Side-chain changes in a nanobody against a DUF4830 protein

The target is a DUF4830 domain-containing protein from Paenibacillaceae. The site on it spans strands, helices and loops, and mixes nonpolar side chains with charged ones.

Target sequence: MKKLRTIIIPLFLIFLLGCSDEEISDNSKKEYSKAEQFITDMGYLIISNEGIVSEYLLDKKLLTEMPYIQYWSVQSVDPIDYIGKEITTSKLIVKNHPLDNEKDNTKKQTLIFLLEADDEVIGGYSFPDFDELHMGWVYTIDGKTLEELTGEAFPNWSKEWNLKYK

Starting nanobody (VHH) sequence: EVKLVESGGGLVQPGGSLRLSCAASGFTFKDYMMGWYRQTPGKQRDLVADIFPDGITNYGDSVKGRFTISRDNTKNTVYLQMNSLKPEDTAVYYCARISLYWDKSDVYWGQGTQVTVSS

Structure prediction before any mutation:
């Protein structure tokens, strides 16, 4: 049972696949994890899969606290549907992403954080992979600001968000 | 008043270890990203490591696998465990408090602590 999970998540570049393979395919190519498949389906190039970096139980209080207010602010799903569920965050480093060209992104790479619940990718967020100072709000997976996503200036958005989830 | 006080710097041989600490006060520590940056003369400050309020970390490429950033939100302290030190790690190391708030682009820097890796 535990070995099946390890076998199912072959890594693209940085992680060696476990040699135990439950897949019977004669011509198997590298298997991507659900997170990796999601990323490649969006057209991004995986540089590194950093694995699971966070796990937490979502509750309504977290939705108004740092840093979770940032994470959930940029999702297309309704956070209410995930209250009471364990959220797992996977970190990947990618290229061919709009944020590669963000000002001061000298690495020309992007960090993507995928949110998973019930073994499915439900959303995520991104951030330029700065060599220098990381600061400010996170972006959508595809590199839009919260204002681009919602059409609201941050102060108005923040007021409505806190009214909804406090 | 925001204060960041670094400690733990010093002289160490190549291959050695040091542990830096940064004691923070004057702000709600758990709401901020904290970081360690380093600077050699004539160069910009480079990211060594940063850590989000929830413990998610990022590392500069040259230190990944050798250095570990951590934070204790109950003690308002951020740490940098530095292993397998190399001469190229010689620099002044600065603690930073970094805003994640939408409407604030501010960073507070500590005074820095010297790390020297030499025989």
């Amino acid at each position: 049972m535990k070995k099946l999970r390890t076998i199912i998540i072959p890594l693209f570049l940085i992680f060696l696949l476990g040699c135990s393979d439950e897949e019977i395919s004669d011509n198997s190519k590298k298997e991507y994890s659900k997170a990796e498949q999601f990323i490649t389906d969006m057209g991004y190039l995986i540089i590194s899969n950093e694995g699971i970096v966070s796990e937490y139980l979502l509750d309504k209080k977290l939705l108004t606290e740092m840093p979770y207010i940032q994470y959930w602010s940029v999702q297309s799903v309704d956070p209410i549907d995930y209250i009471g569920k364990e959220i797992t965050t996977s970190k990947l480093i990618v290229k061919n992403h709009p944020l590669d060209n963000e000002k001061d992104n000298t690495k020309k790479q992007t960090l993507i954080f995928l949110l998973e619940a019930d073994d499915e990718v439900i959303g995520g967020y991104s951030f330029p992979d700065f060599d220098e100072l990381h600061m400010g709000w996170v972006y959508t997976i595809d590199g839009k600001t919260l204002e681009e996503l919602t059409g609201e200036a941050f102060p108005n958005w923040s007021k409505e968000w806190n009214l909804k989830y406090k | 008043e925001v204060k960041l006080v670094e400690s733990g710097g010093g002289l160490v041989q190549p291959g050695g270890s040091l542990r830096l600490s940064c004691a923070a006060s004057g702000f709600t520590f758990k709401d901020y990203m904290m970081g360690w940056y380093r600077q050699t003369p004539g160069k910009q400050r480079d990211l060594v490591a940063d850590i989000f309020p929830d413990g998610i970390t990022n590392y500069g490429d040259s230190v990944k696998g050798r250095f570990t950033i951590s934070r204790d939100n109950t003690k308002n302290t951020v740490y940098l465990q530095m292993n397998s030190l190399k001469p190229e790690d010689t620099a002044v190391y600065y603690c930073a408090r970094i805003s994640l708030y939408w409407d604030k682009s501010d960073v507070y820097w500590g005074q820095g602590t010297q790390v020297t890796v030499s025989s």

Every structure and outcome here is predicted by computation, and none comes from an experiment. Residues are numbered sequentially along each chain, without an antibody numbering scheme. Each design makes one change to the baseline, the best design so far, which at first is the starting nanobody.

What does I98→Y in the binder's CDR3 do?

Prediction: The change is expected to help, and this design becomes the baseline. Isoleucine lies against target loop residues L133 and M135, whereas tyrosine meets H134, where its flat ring may suit the histidine. Elsewhere, binder D31, Y37 and L47 gain packing against target M66, E132 and D131, respectively. Binder L100 loses its backbone hydrogen bond to target Q70, and binder Y101 and W102 leave target M66 and F154. The benefit may therefore come partly from this wider rearrangement.

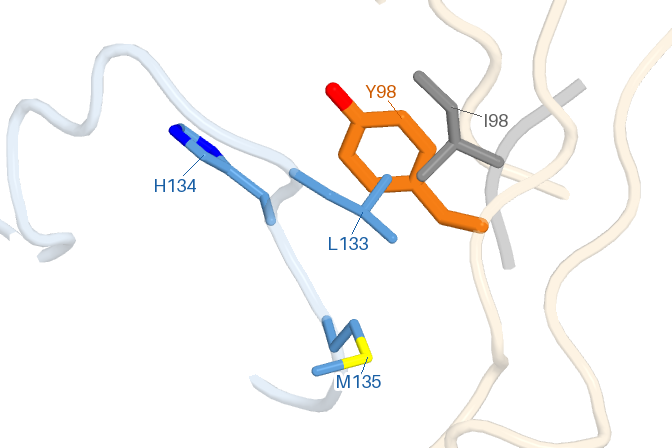
I98→Y, with the old side chain in gray, the new one in orange, and target L133, H134 and M135 in blue. Only one of the repeated predictions is pictured each time, with dashes for its possible hydrogen bonds; a bond that most other predictions lack is treated as absent in the text.

How does T57→Q in CDR2 fare?

Prediction: It is expected to hurt, so T57 stays. Both residues hydrogen-bond to target K91 through their backbone, and binder W102 gains a contact with target T145. These contacts do not explain the setback. Possibly the branched threonine holds the local backbone in shape better than flexible glutamine.

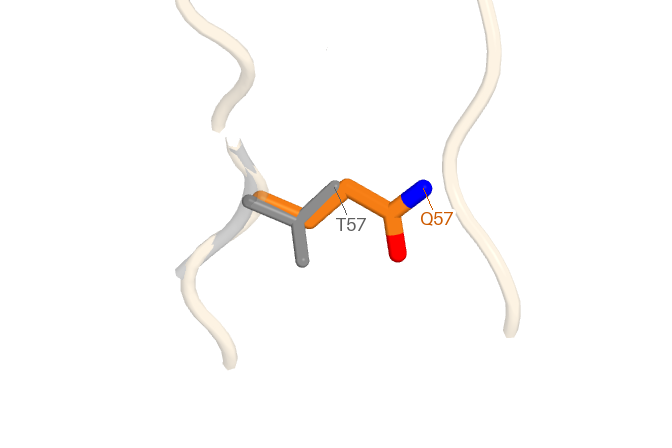
T57→Q, with no target residue near enough to be drawn.

What follows from I56→N in CDR2?

Prediction: This is expected to hurt greatly, and the baseline stands. Isoleucine rests on V53, S54 and F113 in the target's strands. With asparagine, the nanobody sits differently, and position 56 meets target N162 and K166. A polar amide is probably a poor partner for the largely nonpolar strand patch.

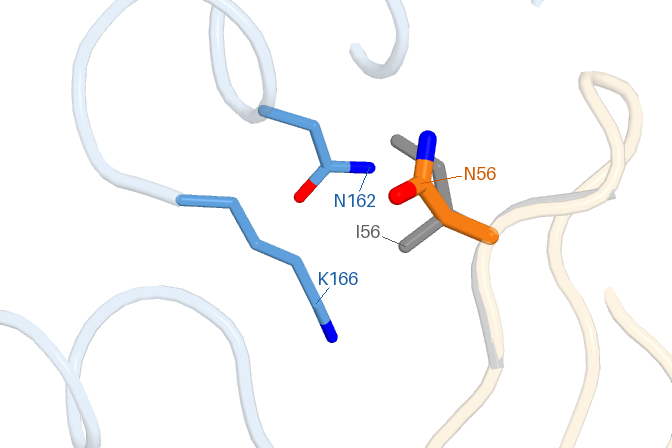
I56→N beside target N162 and K166, with the baseline overlaid on this design's pose.

What is the effect of Y101→H in CDR3?

Prediction: Histidine is expected to hurt and is not kept. In the baseline, tyrosine touches both W137 and F154 of the target, while histidine keeps only F154. Binder Y98 and W102 pick up target G136 and T145, respectively, but that apparently does not make up for a smaller, more polar ring in this aromatic patch.

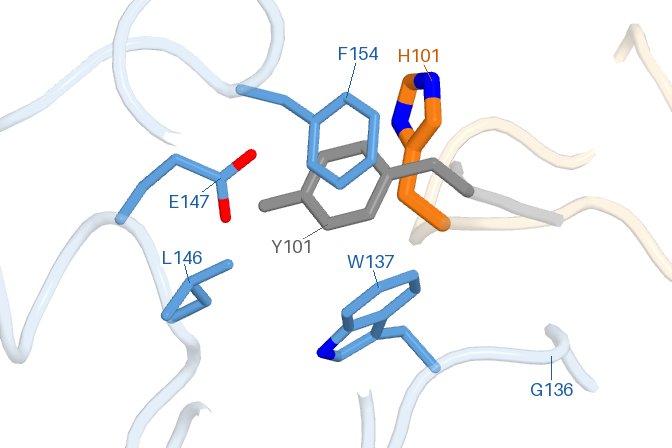
Y101→H among target G136, W137, L146, E147 and F154.

How does a design with D54→F in CDR2 compare?

Prediction: The change is expected to hurt badly, so D54 remains. Aspartate lies against target helix residues P67 and Y71 and forms a hydrogen bond with Y71. Phenylalanine ends up against target P155, with the nanobody in another orientation. Its bulky ring cannot supply that hydrogen bond, which may be why the original arrangement is lost.

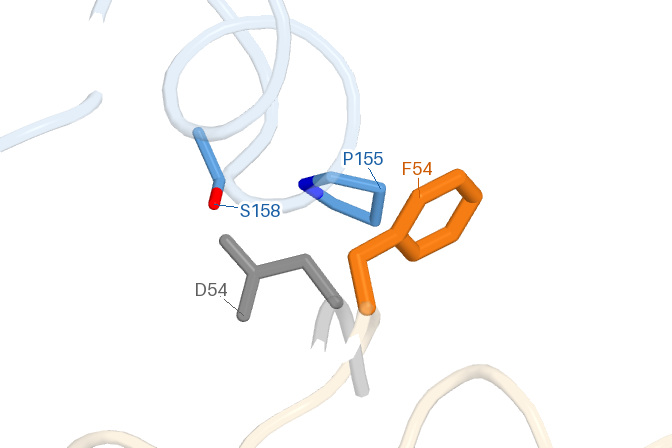
D54→F near target P155 and S158, with the baseline overlaid on this design's pose.

What happens with Y101→M in CDR3?

Prediction: Methionine is expected to hurt a great deal, and the baseline keeps tyrosine. Both side chains reach target W137 and F154, but with methionine the nanobody shifts and binder W102 gains target T145. Keeping the same neighbors does not ensure the same fit. Since histidine costs less, a flat ring seems to matter here, with tyrosine's the better match.

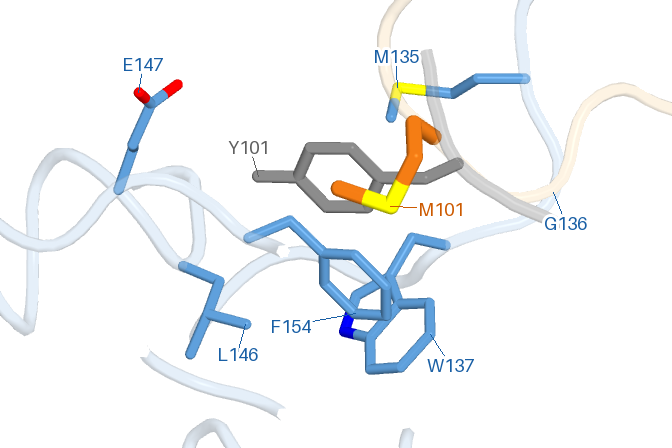
Y101→M with nearby target residues, including W137, L146, E147 and F154.

What does W102→F in CDR3 do?

Prediction: It is expected to help, and the new baseline carries both Y98 and F102. Tryptophan contacts target M135, G136, W137 and Y139. Phenylalanine exchanges G136 for T145 and keeps the others, while binder Y98 now reaches G136. The smaller ring may fit this loop surface more comfortably while still offering an aromatic face.

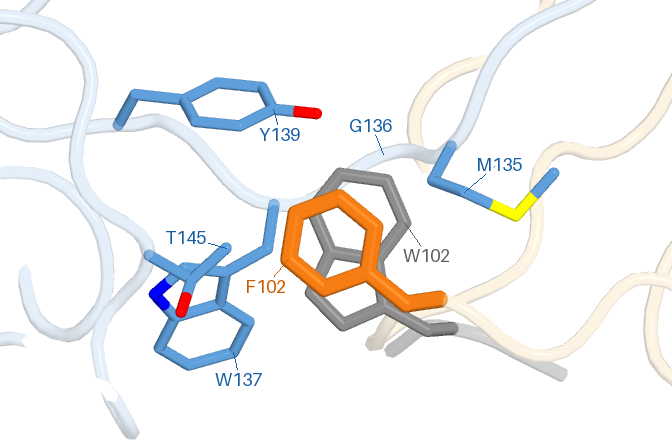
W102→F among target M135, G136, W137, Y139 and T145.

How does D54→A in CDR2 turn out?

Prediction: Alanine is expected to hurt greatly and is dropped. The aspartate's contacts with target P67 and Y71 disappear as the nanobody repositions, and alanine only grazes target S158. Small and large nonpolar replacements both fare badly, which points to the lost hydrogen bond or charge more than to size.

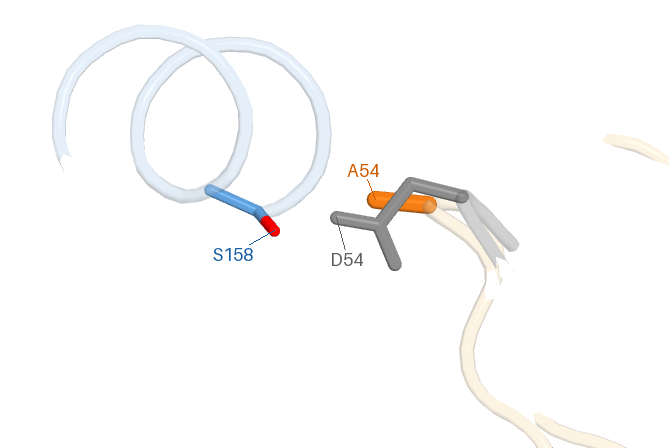
D54→A near target S158, with the baseline overlaid on this design's pose.

What comes of K30→I in CDR1?

Prediction: This design is set aside, as the change is expected to hurt severely. Lysine only brushes target M66, and isoleucine has no consistent partner on the target, yet the whole nanobody adopts another placement. So faint a contact does not explain so large an effect.

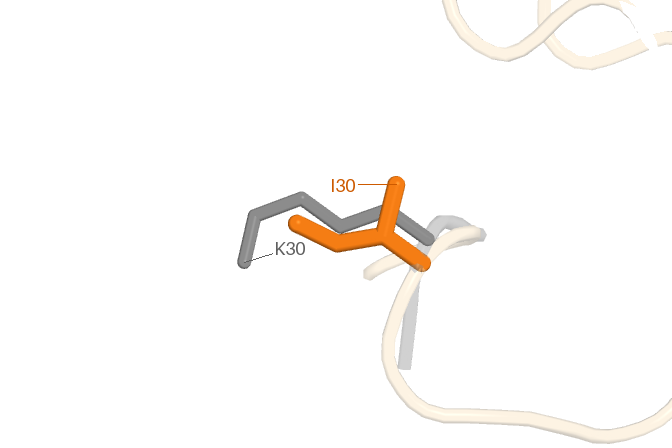
K30→I, with the baseline overlaid on this design's pose and no target residue near enough to be drawn.

What is the effect of F52→I in CDR2?

Prediction: It is expected to hurt a great deal, so F52 stays. Phenylalanine sits against target Y71, F127 and V138, where a helix, a strand and a loop come together. Isoleucine instead meets target F154 in a rearranged complex. Being nonpolar is apparently not enough, and spanning this junction may take a broad ring.

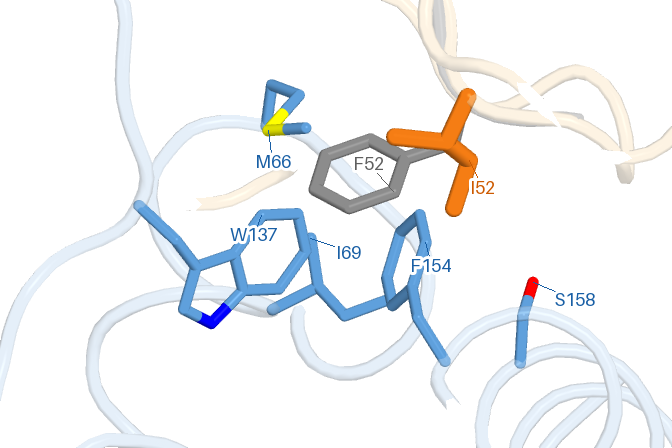
F52→I with target M66, I69, W137, F154 and S158, and the baseline overlaid on this design's pose.

How does M33→V in CDR1 fare?

Prediction: Valine is expected to hurt badly, leaving the baseline as it is. Methionine reaches target F127. With valine, the nanobody cannot be placed reliably, so there are no new contacts to interpret. A short, branched side chain may fall short of a ring that the long, flexible methionine can touch.

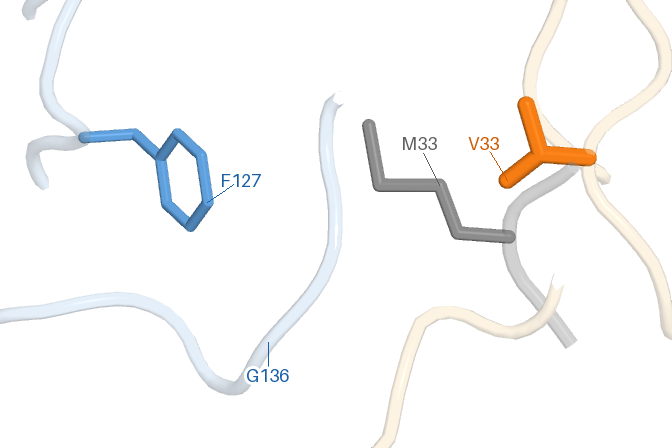
M33→V beside target F127 and G136.

What happens with I56→R in CDR2?

Prediction: The change is expected to hurt severely and is not carried forward. Isoleucine covers target V53, S54 and F113, whereas the arginine design yields no trustworthy arrangement of the complex. As with asparagine, the likely problem is polarity on a mostly nonpolar surface, here with added length and charge.

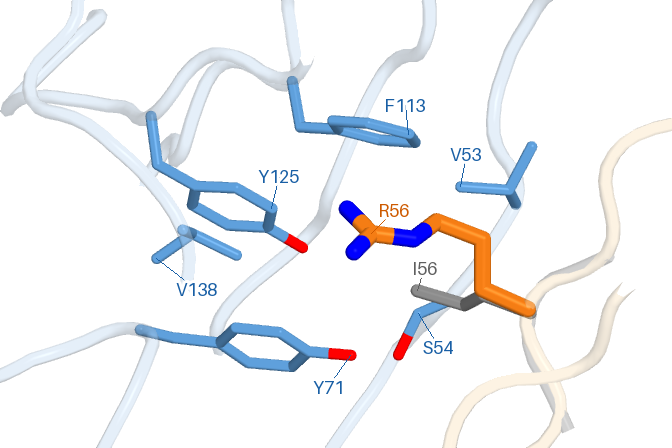
I56→R overlaid on the baseline pose, with target residues including V53, S54, F113 and Y125.

What does K30→V in CDR1 do?

Prediction: It is expected to hurt greatly, so lysine remains. The light touch on target M66 is lost, valine makes no lasting contact, and the nanobody settles differently. The contacts again leave the result unexplained. Valine and isoleucine are both uncharged and branch near the backbone, so an effect on charge or CDR1 shape is possible.

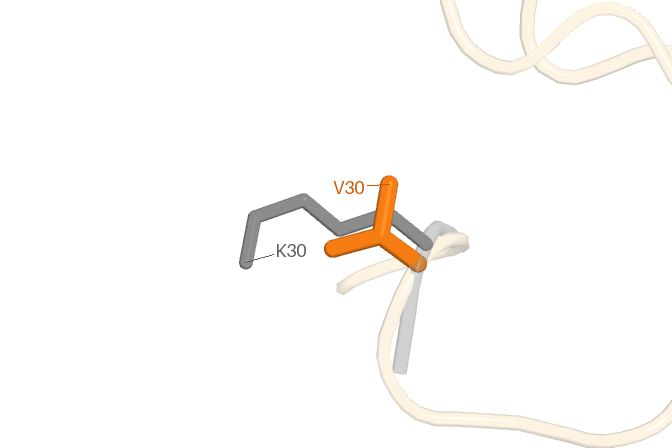
K30→V, with the baseline overlaid on this design's pose and no target residue close enough to show.

How does a design with D31→L in CDR1 compare?

Prediction: Leucine is expected to hurt a great deal, and D31 is retained. Aspartate lies against target M66, which might seem a natural partner for leucine, but the new design has no dependable position on the target. That contact alone gives no explanation. Aspartate may support the loop's shape or suit a partly exposed position.

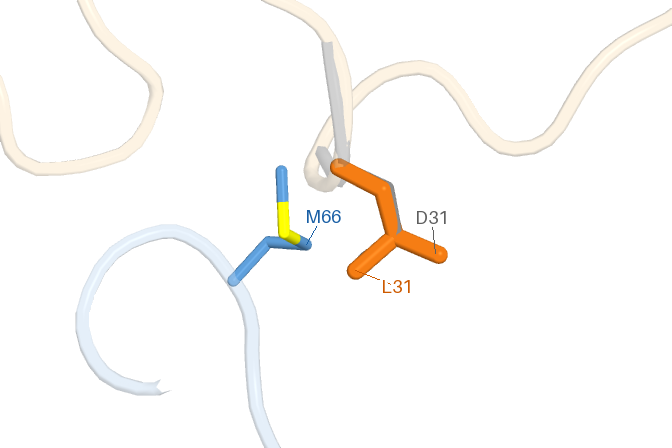
D31→L overlaid on the baseline pose, beside target M66.

What follows from I56→D in CDR2?

Prediction: The baseline stands, because aspartate is expected to hurt severely. Where isoleucine fits against target V53, S54 and F113, aspartate leaves the nanobody's placement uncertain. Neutral polar, positive and negative replacements all do badly, which suggests that this patch needs a hydrophobic side chain.

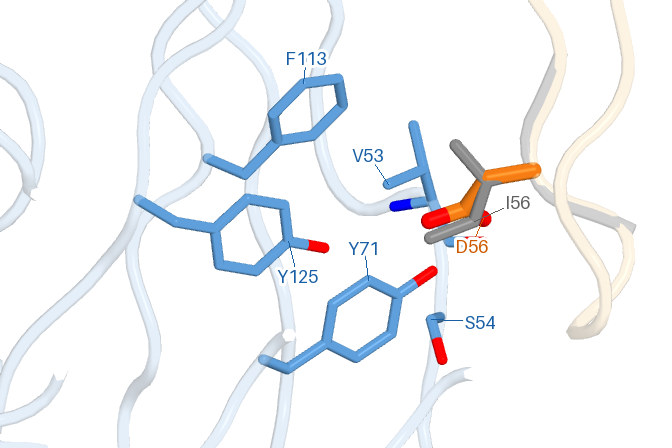
I56→D overlaid on the baseline pose, with target V53, S54, Y71, F113 and Y125.

What is the effect of S99→G in CDR3?

Prediction: Glycine is expected to hurt, so serine stays. The hydrogen bond between the backbones of binder position 99 and target G136 survives. However, binder Y98 loses its contact with G136, and binder Y101 loses target L146. Glycine probably loosens the loop that holds these rings in place.

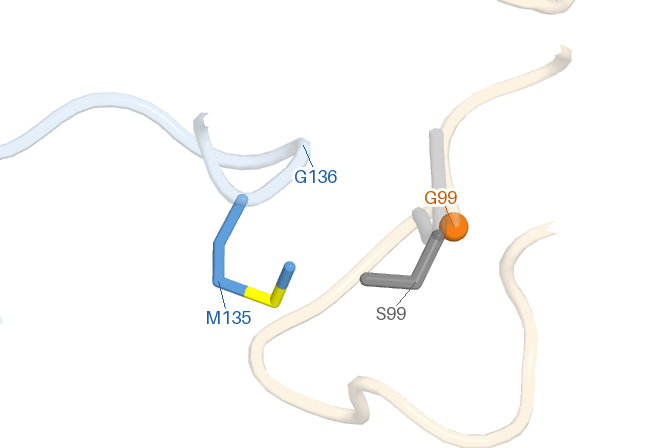
S99→G beside target M135 and G136.

The best design overall carries I98→Y and W102→F. Together they are expected to help greatly relative to the starting nanobody, and the interface is predicted with confidence.

Final sequence: EVKLVESGGGLVQPGGSLRLSCAASGFTFKDYMMGWYRQTPGKQRDLVADIFPDGITNYGDSVKGRFTISRDNTKNTVYLQMNSLKPEDTAVYYCARYSLYFDKSDVYWGQGTQVTVSS

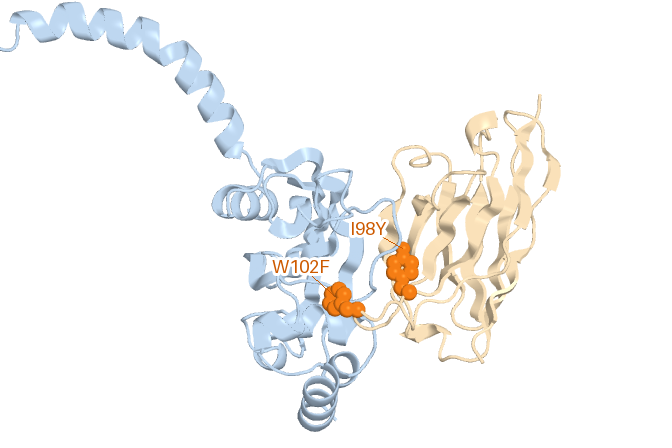
The whole final complex, with the target in pale blue, the binder in pale orange, and the side chains from I98→Y and W102→F as orange spheres.

Against this target, the predictions favor a CDR3 that lays aromatic rings along the target loop from L133 to Y139. Tyrosine at binder 98 covers target L133, H134 and G136, and phenylalanine suits binder 102 better than tryptophan does. Tyrosine at binder 101 reaches target W137, L146, E147 and F154 and hydrogen-bonds to the E147 backbone. Serine is preferred to glycine at binder 99, probably because it steadies these rings.

In the other binding loops, the predictions favor hydrophobic I56 on the target's V53 and F113, aromatic F52 at the target's Y71, F127 and V138, and long M33 against target F127. Binder D54 supplies a hydrogen bond to target Y71. The modelled interface also includes framework salt bridges from binder D61 and K64 to target K107 and E50, respectively, though no design tests them.

The predictions weigh against polar or charged residues at binder 56, nonpolar ones at 54, and loss of the ring at 52 or 101. They also favor keeping binder K30, D31 and T57, whose modest contacts give little warning of what replacing them is expected to cost.